# Reading a minibinder's interface with the ribonuclease P protein

The target is the protein component of ribonuclease P from Alphaproteobacteria: MIERLKKRADFLQAARGKRAAMPGLVLQMRPHQEKDGDSPFRVGFTVTKKVGNAVVRNRAKRRLRAAAEAMLPRYGLPGRDYVVIGRAGTLSRPFALLLGDLERALAKVHGRAHLSPSDPSIPGSAVSETHPDDDRRKS

The starting design is a minibinder of 77 residues: MSDEEIFELMLDLTDYAAKMIIEYDAQGYNAVQWSEEKNGELYVGLKFEKITEEGRKELKLIMTVEEFKEFIEKYEQ

This is the structural model for those sequences.
């Protein structure tokens, strides 16, 4: 079970840590300053008013919580506070891609080497796979 | 600045820079942003990193809030 950030002070302290922006979310991470690395990680969620009204923001928060529950048990590191932040794209991004966003954001804030598309061993990026259909494209 | 003001400001600055950060990520640059407070003034850090055949390339910038906004505005022009 993932421990949640509940206190506002803890949320505010996470803002002083590292952050990585992805198309579907922003991730903040801060190591616990006064604890060693044995304590469980904690996660909080927020969505700014810019994203929409309360109904829209709550829907975005539910998507972020679902993504965190899927990814943090495997990729979260002890001794860290995470805050997952909703963006305008949080609701429109296919959920599988939102999971990938969170995984990559975690790697970035942890300082791990990111797998780069520039790796020449990777075949051309045009793989003929059907993605979840999103027939609305912003022009 | 109060902790609440810093929190809201950093959210706004992250949204402000998000397009640039995401576009650089698509080009293979890992971008990470943070804040530093020195003598009561808030600075914004931004690091870009790319792994190449020659090794790791890194650019690290630390700017005042105003310098950060100007940097992003120039990028988007």

The structures here are modeled, so read every effect on binding as a prediction rather than a measurement.

The site mixes positive charges, including target Arg8, Arg16, Arg104 and Lys108, with nonpolar patches around target Leu12 and Met22. The binder lays its first helix across these patches, while its first strand makes a backbone hydrogen bond with the target strand carrying Arg19.

## Serine 35 to arginine

Binder Ser35, in the first strand, only grazes target Ala15, Arg16 and Gly17. What happens when it becomes arginine?

The calculation strongly disfavors this variant and finds no reliable placement for it. A likely cause is repulsion between the added positive charge and target Arg16.

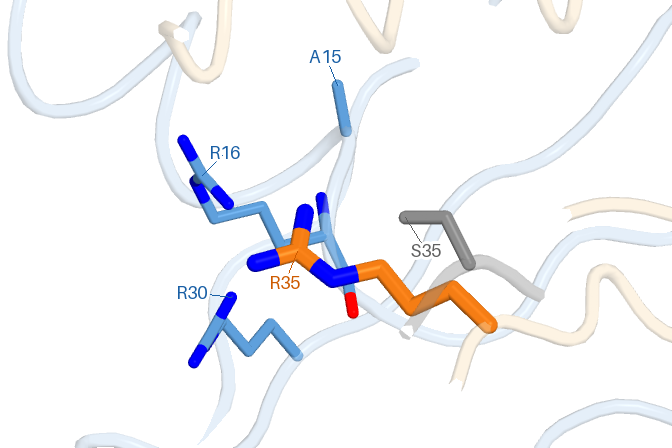
Serine 35 to arginine is laid onto the earlier pose, with the old side chain gray, the new one orange, and target Ala15, Arg16 and Arg30 blue. These views use one predicted model apiece and draw its polar contacts as dashes; the text follows the consensus of the predictions, so the two can differ.

## Aspartate 12 to proline

Binder Asp12 sits in the first helix and makes no lasting contact with the target. Does proline here make a difference?

The mutation is predicted to be harmful. Proline makes no lasting contact either, and the binder shifts, bringing its Met1, Ile6 and Ile21 to target Arg16, Ala15 and Ala21, respectively. Proline cannot donate a backbone hydrogen bond, so it probably distorts the helix.

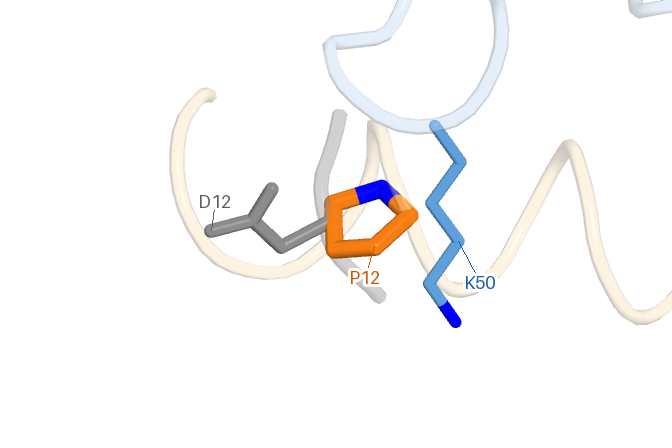
Aspartate 12 to proline is shown with target Lys50.

## Asparagine 30 to aspartate

In the first strand, binder Asn30 rests against target Lys108. How does aspartate, similar in shape but negatively charged, compare?

This variant is expected to be a much weaker binder, and its position on the target is uncertain. The starting contacts do not explain why, though the amide's ability to donate hydrogen bonds may matter.

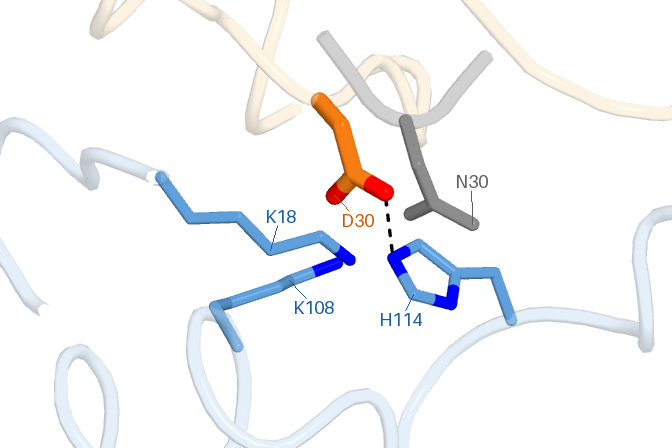
Asparagine 30 to aspartate appears with target Lys18, Lys108 and His114.

## Aspartate 3 to lysine

Early in the first helix, binder Asp3 touches target Leu12 and forms a salt bridge with target Arg16. What does reversing its charge with lysine do?

The calculation disfavors it. Lysine keeps the Leu12 contact but loses the bridge. As the binder shifts, its Glu4 leaves target Leu12 and its Asp15 pairs with target Arg87. Placing a positive charge beside target Arg16 is the likely problem.

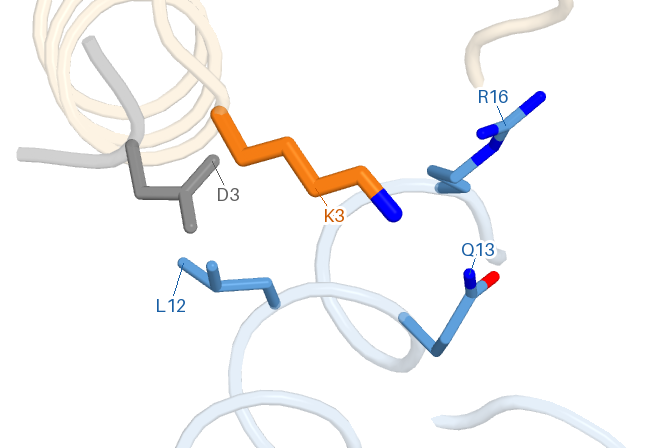
Aspartate 3 to lysine is shown with target Leu12, Gln13 and Arg16.

## Glutamate 37 to aspartate

Binder Glu37 reaches from the first strand to form a salt bridge with target Arg16. Aspartate has the same charge and one carbon fewer, so how does it fare?

It is predicted to be very harmful, leaving no dependable bound arrangement. The shorter side chain may fail to reach the arginine, and aspartate is also generally less suited to strands.

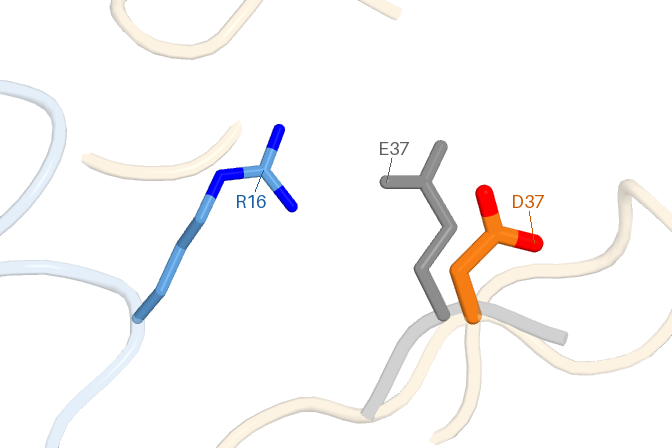
Glutamate 37 to aspartate is laid onto the earlier pose beside target Arg16.

## Aspartate 25 to leucine

Binder Asp25, in the first helix, forms salt bridges with target Arg104 and Lys108. What follows if nonpolar leucine takes its place?

A far weaker binder is expected, and the model cannot place it with confidence. Leucine offers nothing to balance those positive charges, which suggests that the bridges help anchor the helix.

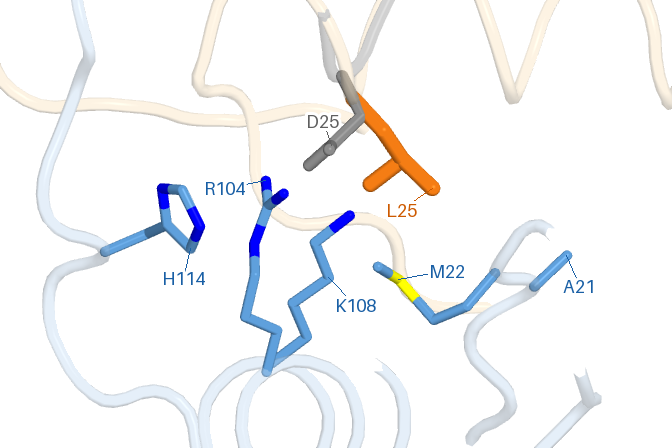
Aspartate 25 to leucine is overlaid on the earlier pose with target Ala21, Met22, Arg104, Lys108 and His114.

## Phenylalanine 7 to valine

From the first helix, binder Phe7 lies against target Phe11, Leu12 and Ala15. How does a smaller nonpolar residue, valine, do here?

Valine is predicted to be harmful, and no clear binding position emerges. It probably covers too little of this nonpolar patch, and its branching near the backbone is a poor match for a helix.

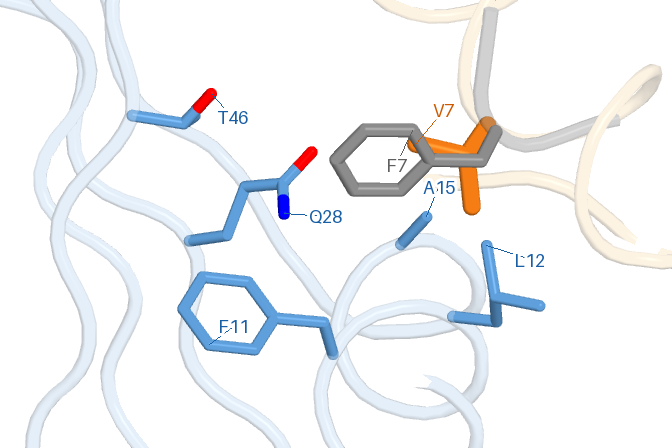
Phenylalanine 7 to valine is laid onto the earlier pose with target Phe11, Leu12, Ala15, Gln28 and Thr46.

## Glutamine 33 to methionine

Binder Gln33, in the first strand, leans on target Arg19, and their backbones share a hydrogen bond. What does methionine change?

The calculation favors this variant, which replaces the starting design as the best design so far. Both interactions with target Arg19 persist, and binder Ile21 now touches target Ala21. Methionine may sit better along the arginine's hydrocarbon stem, but the unchanged local contacts leave the reason open.

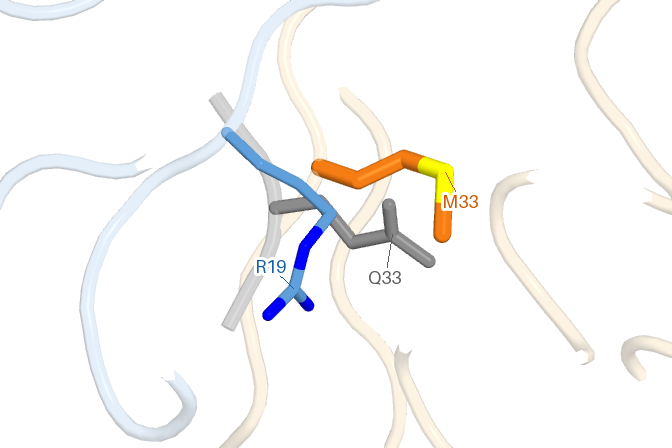
Glutamine 33 to methionine appears beside target Arg19.

## Alanine 18 to glutamate

With Met33 carried forward, binder Ala18 in the first helix just brushes target Ala21 and Arg87. What is the effect of glutamate here?

The mutation is predicted to be very harmful, and the complex has no trustworthy arrangement. Despite the nearby arginine, there may be too little room for a long, charged side chain.

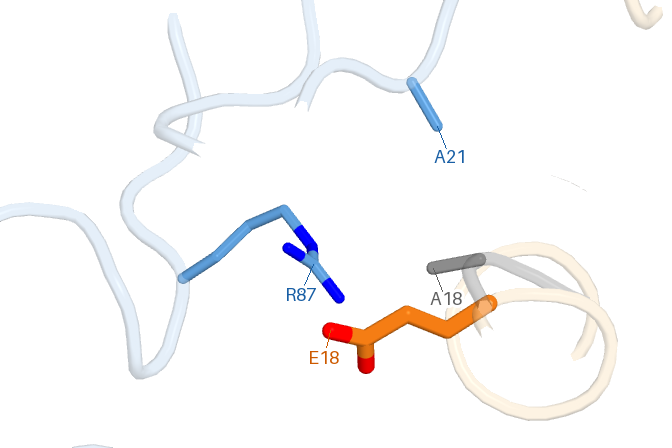
Alanine 18 to glutamate is overlaid on the earlier pose with target Ala21 and Arg87.

## Methionine 10 to leucine

Binder Met10, in the first helix, rests on target Arg19. Does exchanging it for branched leucine matter?

The exchange is predicted to be harmless but brings no clear gain, so methionine stays. The binder shifts and leucine touches target Ala15 instead, perhaps trading one contact for another of similar worth.

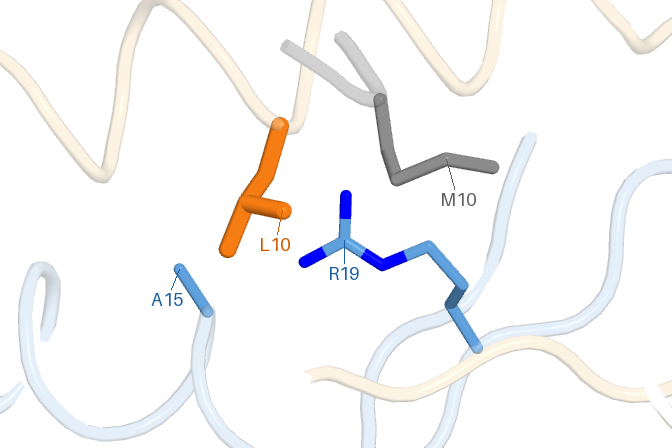
Methionine 10 to leucine is shown with target Ala15 and Arg19.

## Phenylalanine 7 to leucine

Consider binder Phe7 again, on the patch formed by target Phe11, Leu12 and Ala15. What about leucine, which is larger than valine and comfortable in helices?

This variant is expected to be a weaker binder than the best design so far. In a shifted pose, leucine reaches target Leu12 and Ala15 but not Phe11. Together with valine, it suggests that the patch suits a broad aromatic ring.

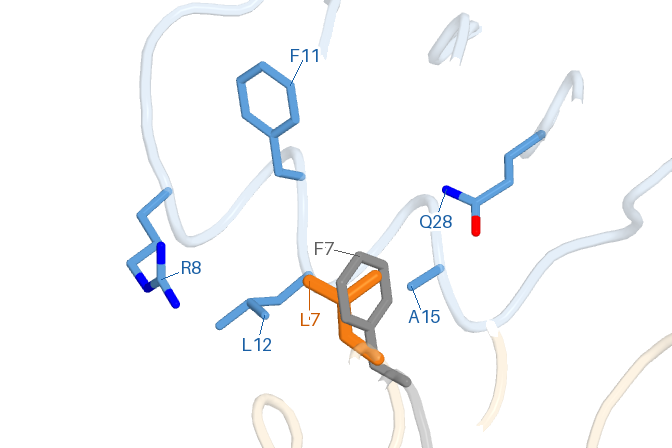
Phenylalanine 7 to leucine appears with target Arg8, Phe11, Leu12, Ala15 and Gln28.

## Alanine 31 to isoleucine

Binder Ala31, in the first strand, has only faint contact with target Ala20 and Lys108. How does the bulkier isoleucine fare?

It is strongly disfavored by the calculation. The binder moves, and isoleucine merely skims target Arg19, Ala20 and Lys108. These contacts explain little, though the extra bulk may disturb how the strand sits.

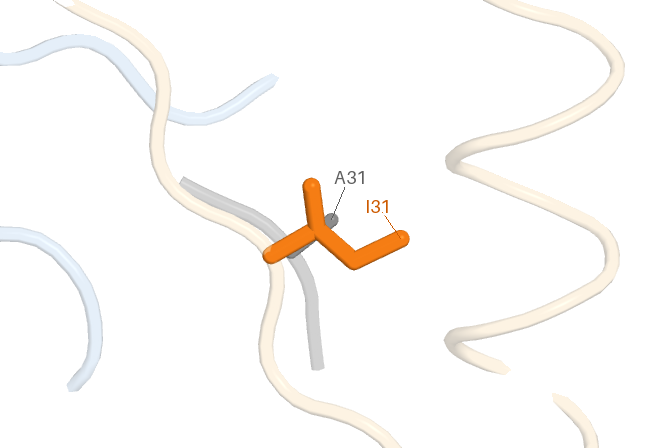
Alanine 31 to isoleucine is shown with no target residue near enough to draw.

## Isoleucine 22 to glutamate

In the first helix, binder Ile22 lies against target Met22 and Pro23. What does a negatively charged glutamate do in its place?

A much weaker binder is expected. The pose changes, and glutamate keeps only the contact with target Pro23. This spot probably calls for nonpolar surface, however many positive charges lie elsewhere in the site.

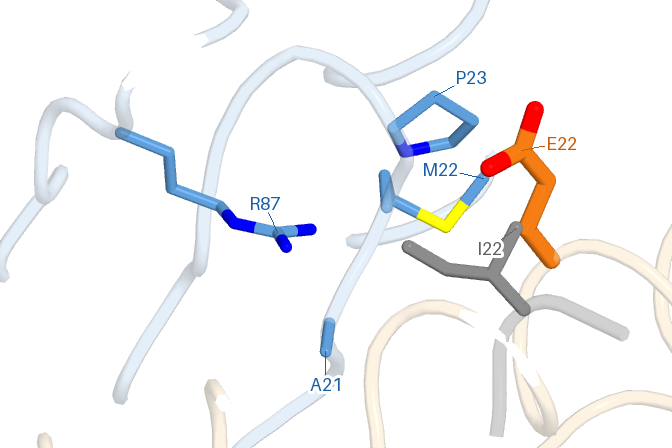
Isoleucine 22 to glutamate appears with target Ala21, Met22, Pro23 and Arg87.

## Serine 35 to leucine

In the best design so far, binder Ser35 lightly touches target Ala15 and Arg16. What happens with leucine, which adds size without charge?

Leucine is predicted to be harmless, with no real advantage, and serine is kept. The binder shifts, and leucine finds no consistent partner on the target. This suggests that arginine's trouble here comes from its charge or length more than from losing serine.

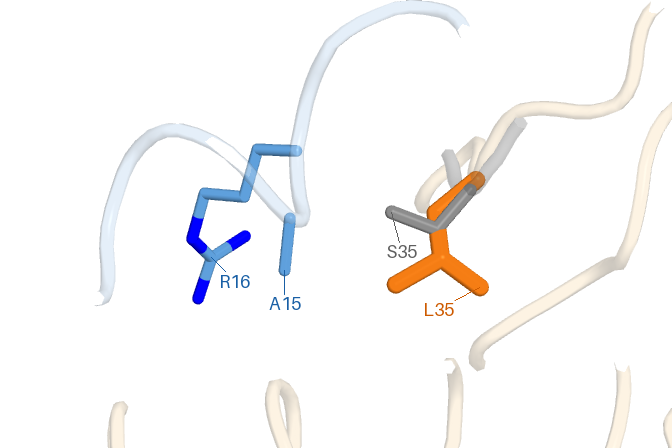
Serine 35 to leucine is shown with target Ala15 and Arg16.

## Aspartate 3 to glutamine

Binder Asp3 now has a hydrogen bond to target Gln13, alongside its contact with target Leu12 and its bridge to target Arg16. How does neutral glutamine compare?

The calculation rates the two about equally, and aspartate stays. Glutamine retains only the Leu12 contact, while binder Ile51 meets target Ala113. The bridge seems dispensable, which supports repulsion as the explanation for lysine.

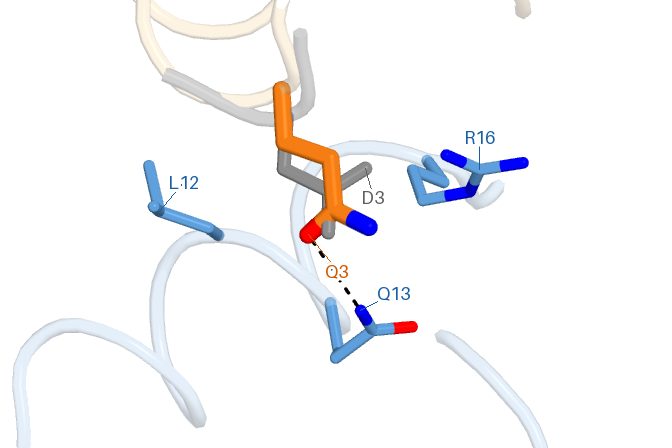
Aspartate 3 to glutamine appears with target Leu12, Gln13 and Arg16.

## Isoleucine 22 to phenylalanine

Return to binder Ile22 and its neighbors, target Met22 and Pro23. What comes of putting phenylalanine there?

The mutation is predicted to be helpful and joins Met33 in the best design so far. The ring contacts target Ala21, Met22, Pro23 and Arg87. The binder shifts and its Thr14 loses a hydrogen bond to target Arg19, but the wider packing apparently outweighs that loss.

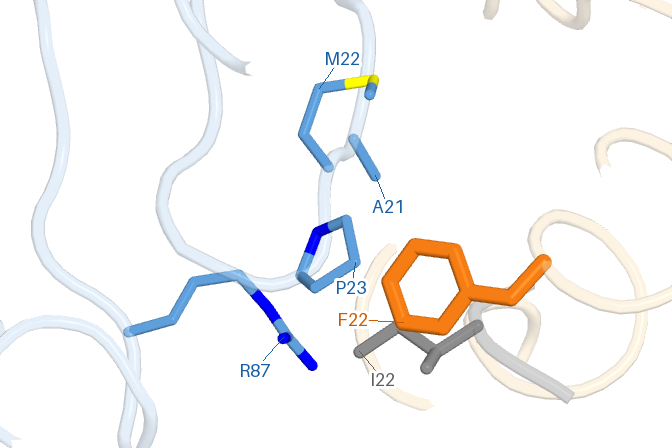
Isoleucine 22 to phenylalanine is shown with target Ala21, Met22, Pro23 and Arg87.

## Leucine 11 to asparagine

Binder Leu11, in the first helix, makes a nonpolar contact with target Ile85. What happens when it becomes polar asparagine?

This variant is expected to be a stronger binder and becomes the best design so far. In a shifted pose, Asn11 hydrogen bonds to target Arg19, as do binder Thr14 and the backbone of binder Met10. Binder Phe7 also reaches target Gln28, while binder Val32 leaves target Lys18. The network around the arginine probably more than repays the lost packing.

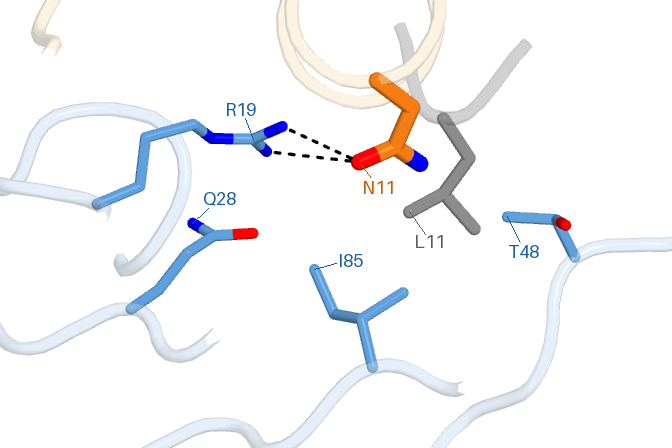
Leucine 11 to asparagine appears with target Arg19, Gln28, Thr48 and Ile85.

## Phenylalanine 22 to glutamine

Binder Phe22 spans target Ala21, Met22, Pro23 and Arg87. How does another polar amide, glutamine, do at this position?

The calculation strongly disfavors it, so phenylalanine remains. Glutamine only grazes target Pro23. As the binder moves, its Val32 regains target Lys18, but its Glu4 leaves target Leu12 and its Ser35 loses a hydrogen bond to the backbone of target Ala15. As with glutamate, the likely cost is lost nonpolar packing.

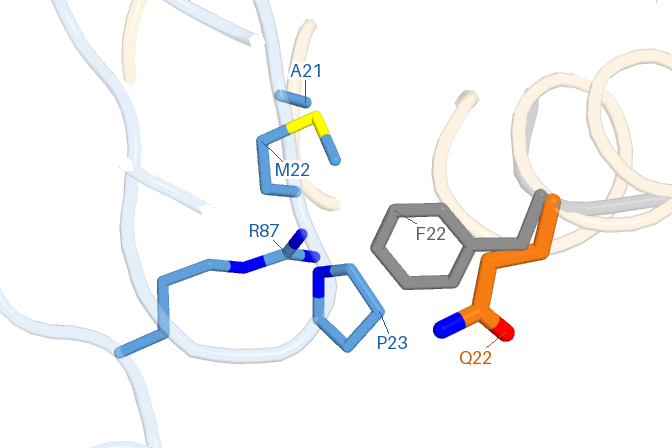
Phenylalanine 22 to glutamine is shown with target Ala21, Met22, Pro23 and Arg87.

## What this target wants from a binder

The best design overall combines leucine 11 to asparagine, isoleucine 22 to phenylalanine and glutamine 33 to methionine: MSDEEIFELMNDLTDYAAKMIFEYDAQGYNAVMWSEEKNGELYVGLKFEKITEEGRKELKLIMTVEEFKEFIEKYEQ

It is expected to be a much stronger binder than the start, and its interface is modeled with confidence.

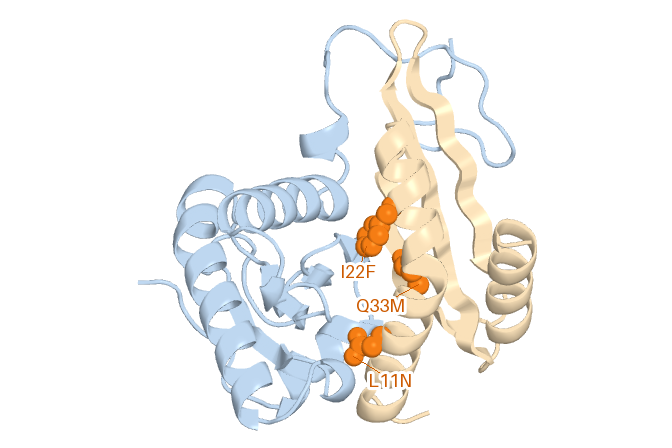
The whole final complex shows the target in pale blue and the binder in pale orange, with side chains that differ from the start as orange spheres.

The predictions favor aromatic rings at binder positions 7 and 22, the first over target Leu12 and Ala15, the second over target Ala21, Met22 and Pro23. Between them, they favor surrounding target Arg19 with hydrogen bonds from binder Asn11 and Thr14, plus packing and backbone pairing from binder Met33.

They also favor keeping binder Asp25 opposite target Arg104 and Lys108, and binder Asn30, which in the final model hydrogen bonds to target Arg104 and His114. Glutamate is preferred to aspartate at binder position 37, although its starting salt bridge is absent from the final interface. Binder positions 3, 10 and 35 tolerate the uncharged replacements tried.

On the binder, the predictions argue against positive charges at positions 3 and 35 near target Arg16, proline within the first helix, smaller side chains at position 7 and polar ones at position 22. They also favor leaving Ala18 and Ala31 small, though only one replacement is tried at each.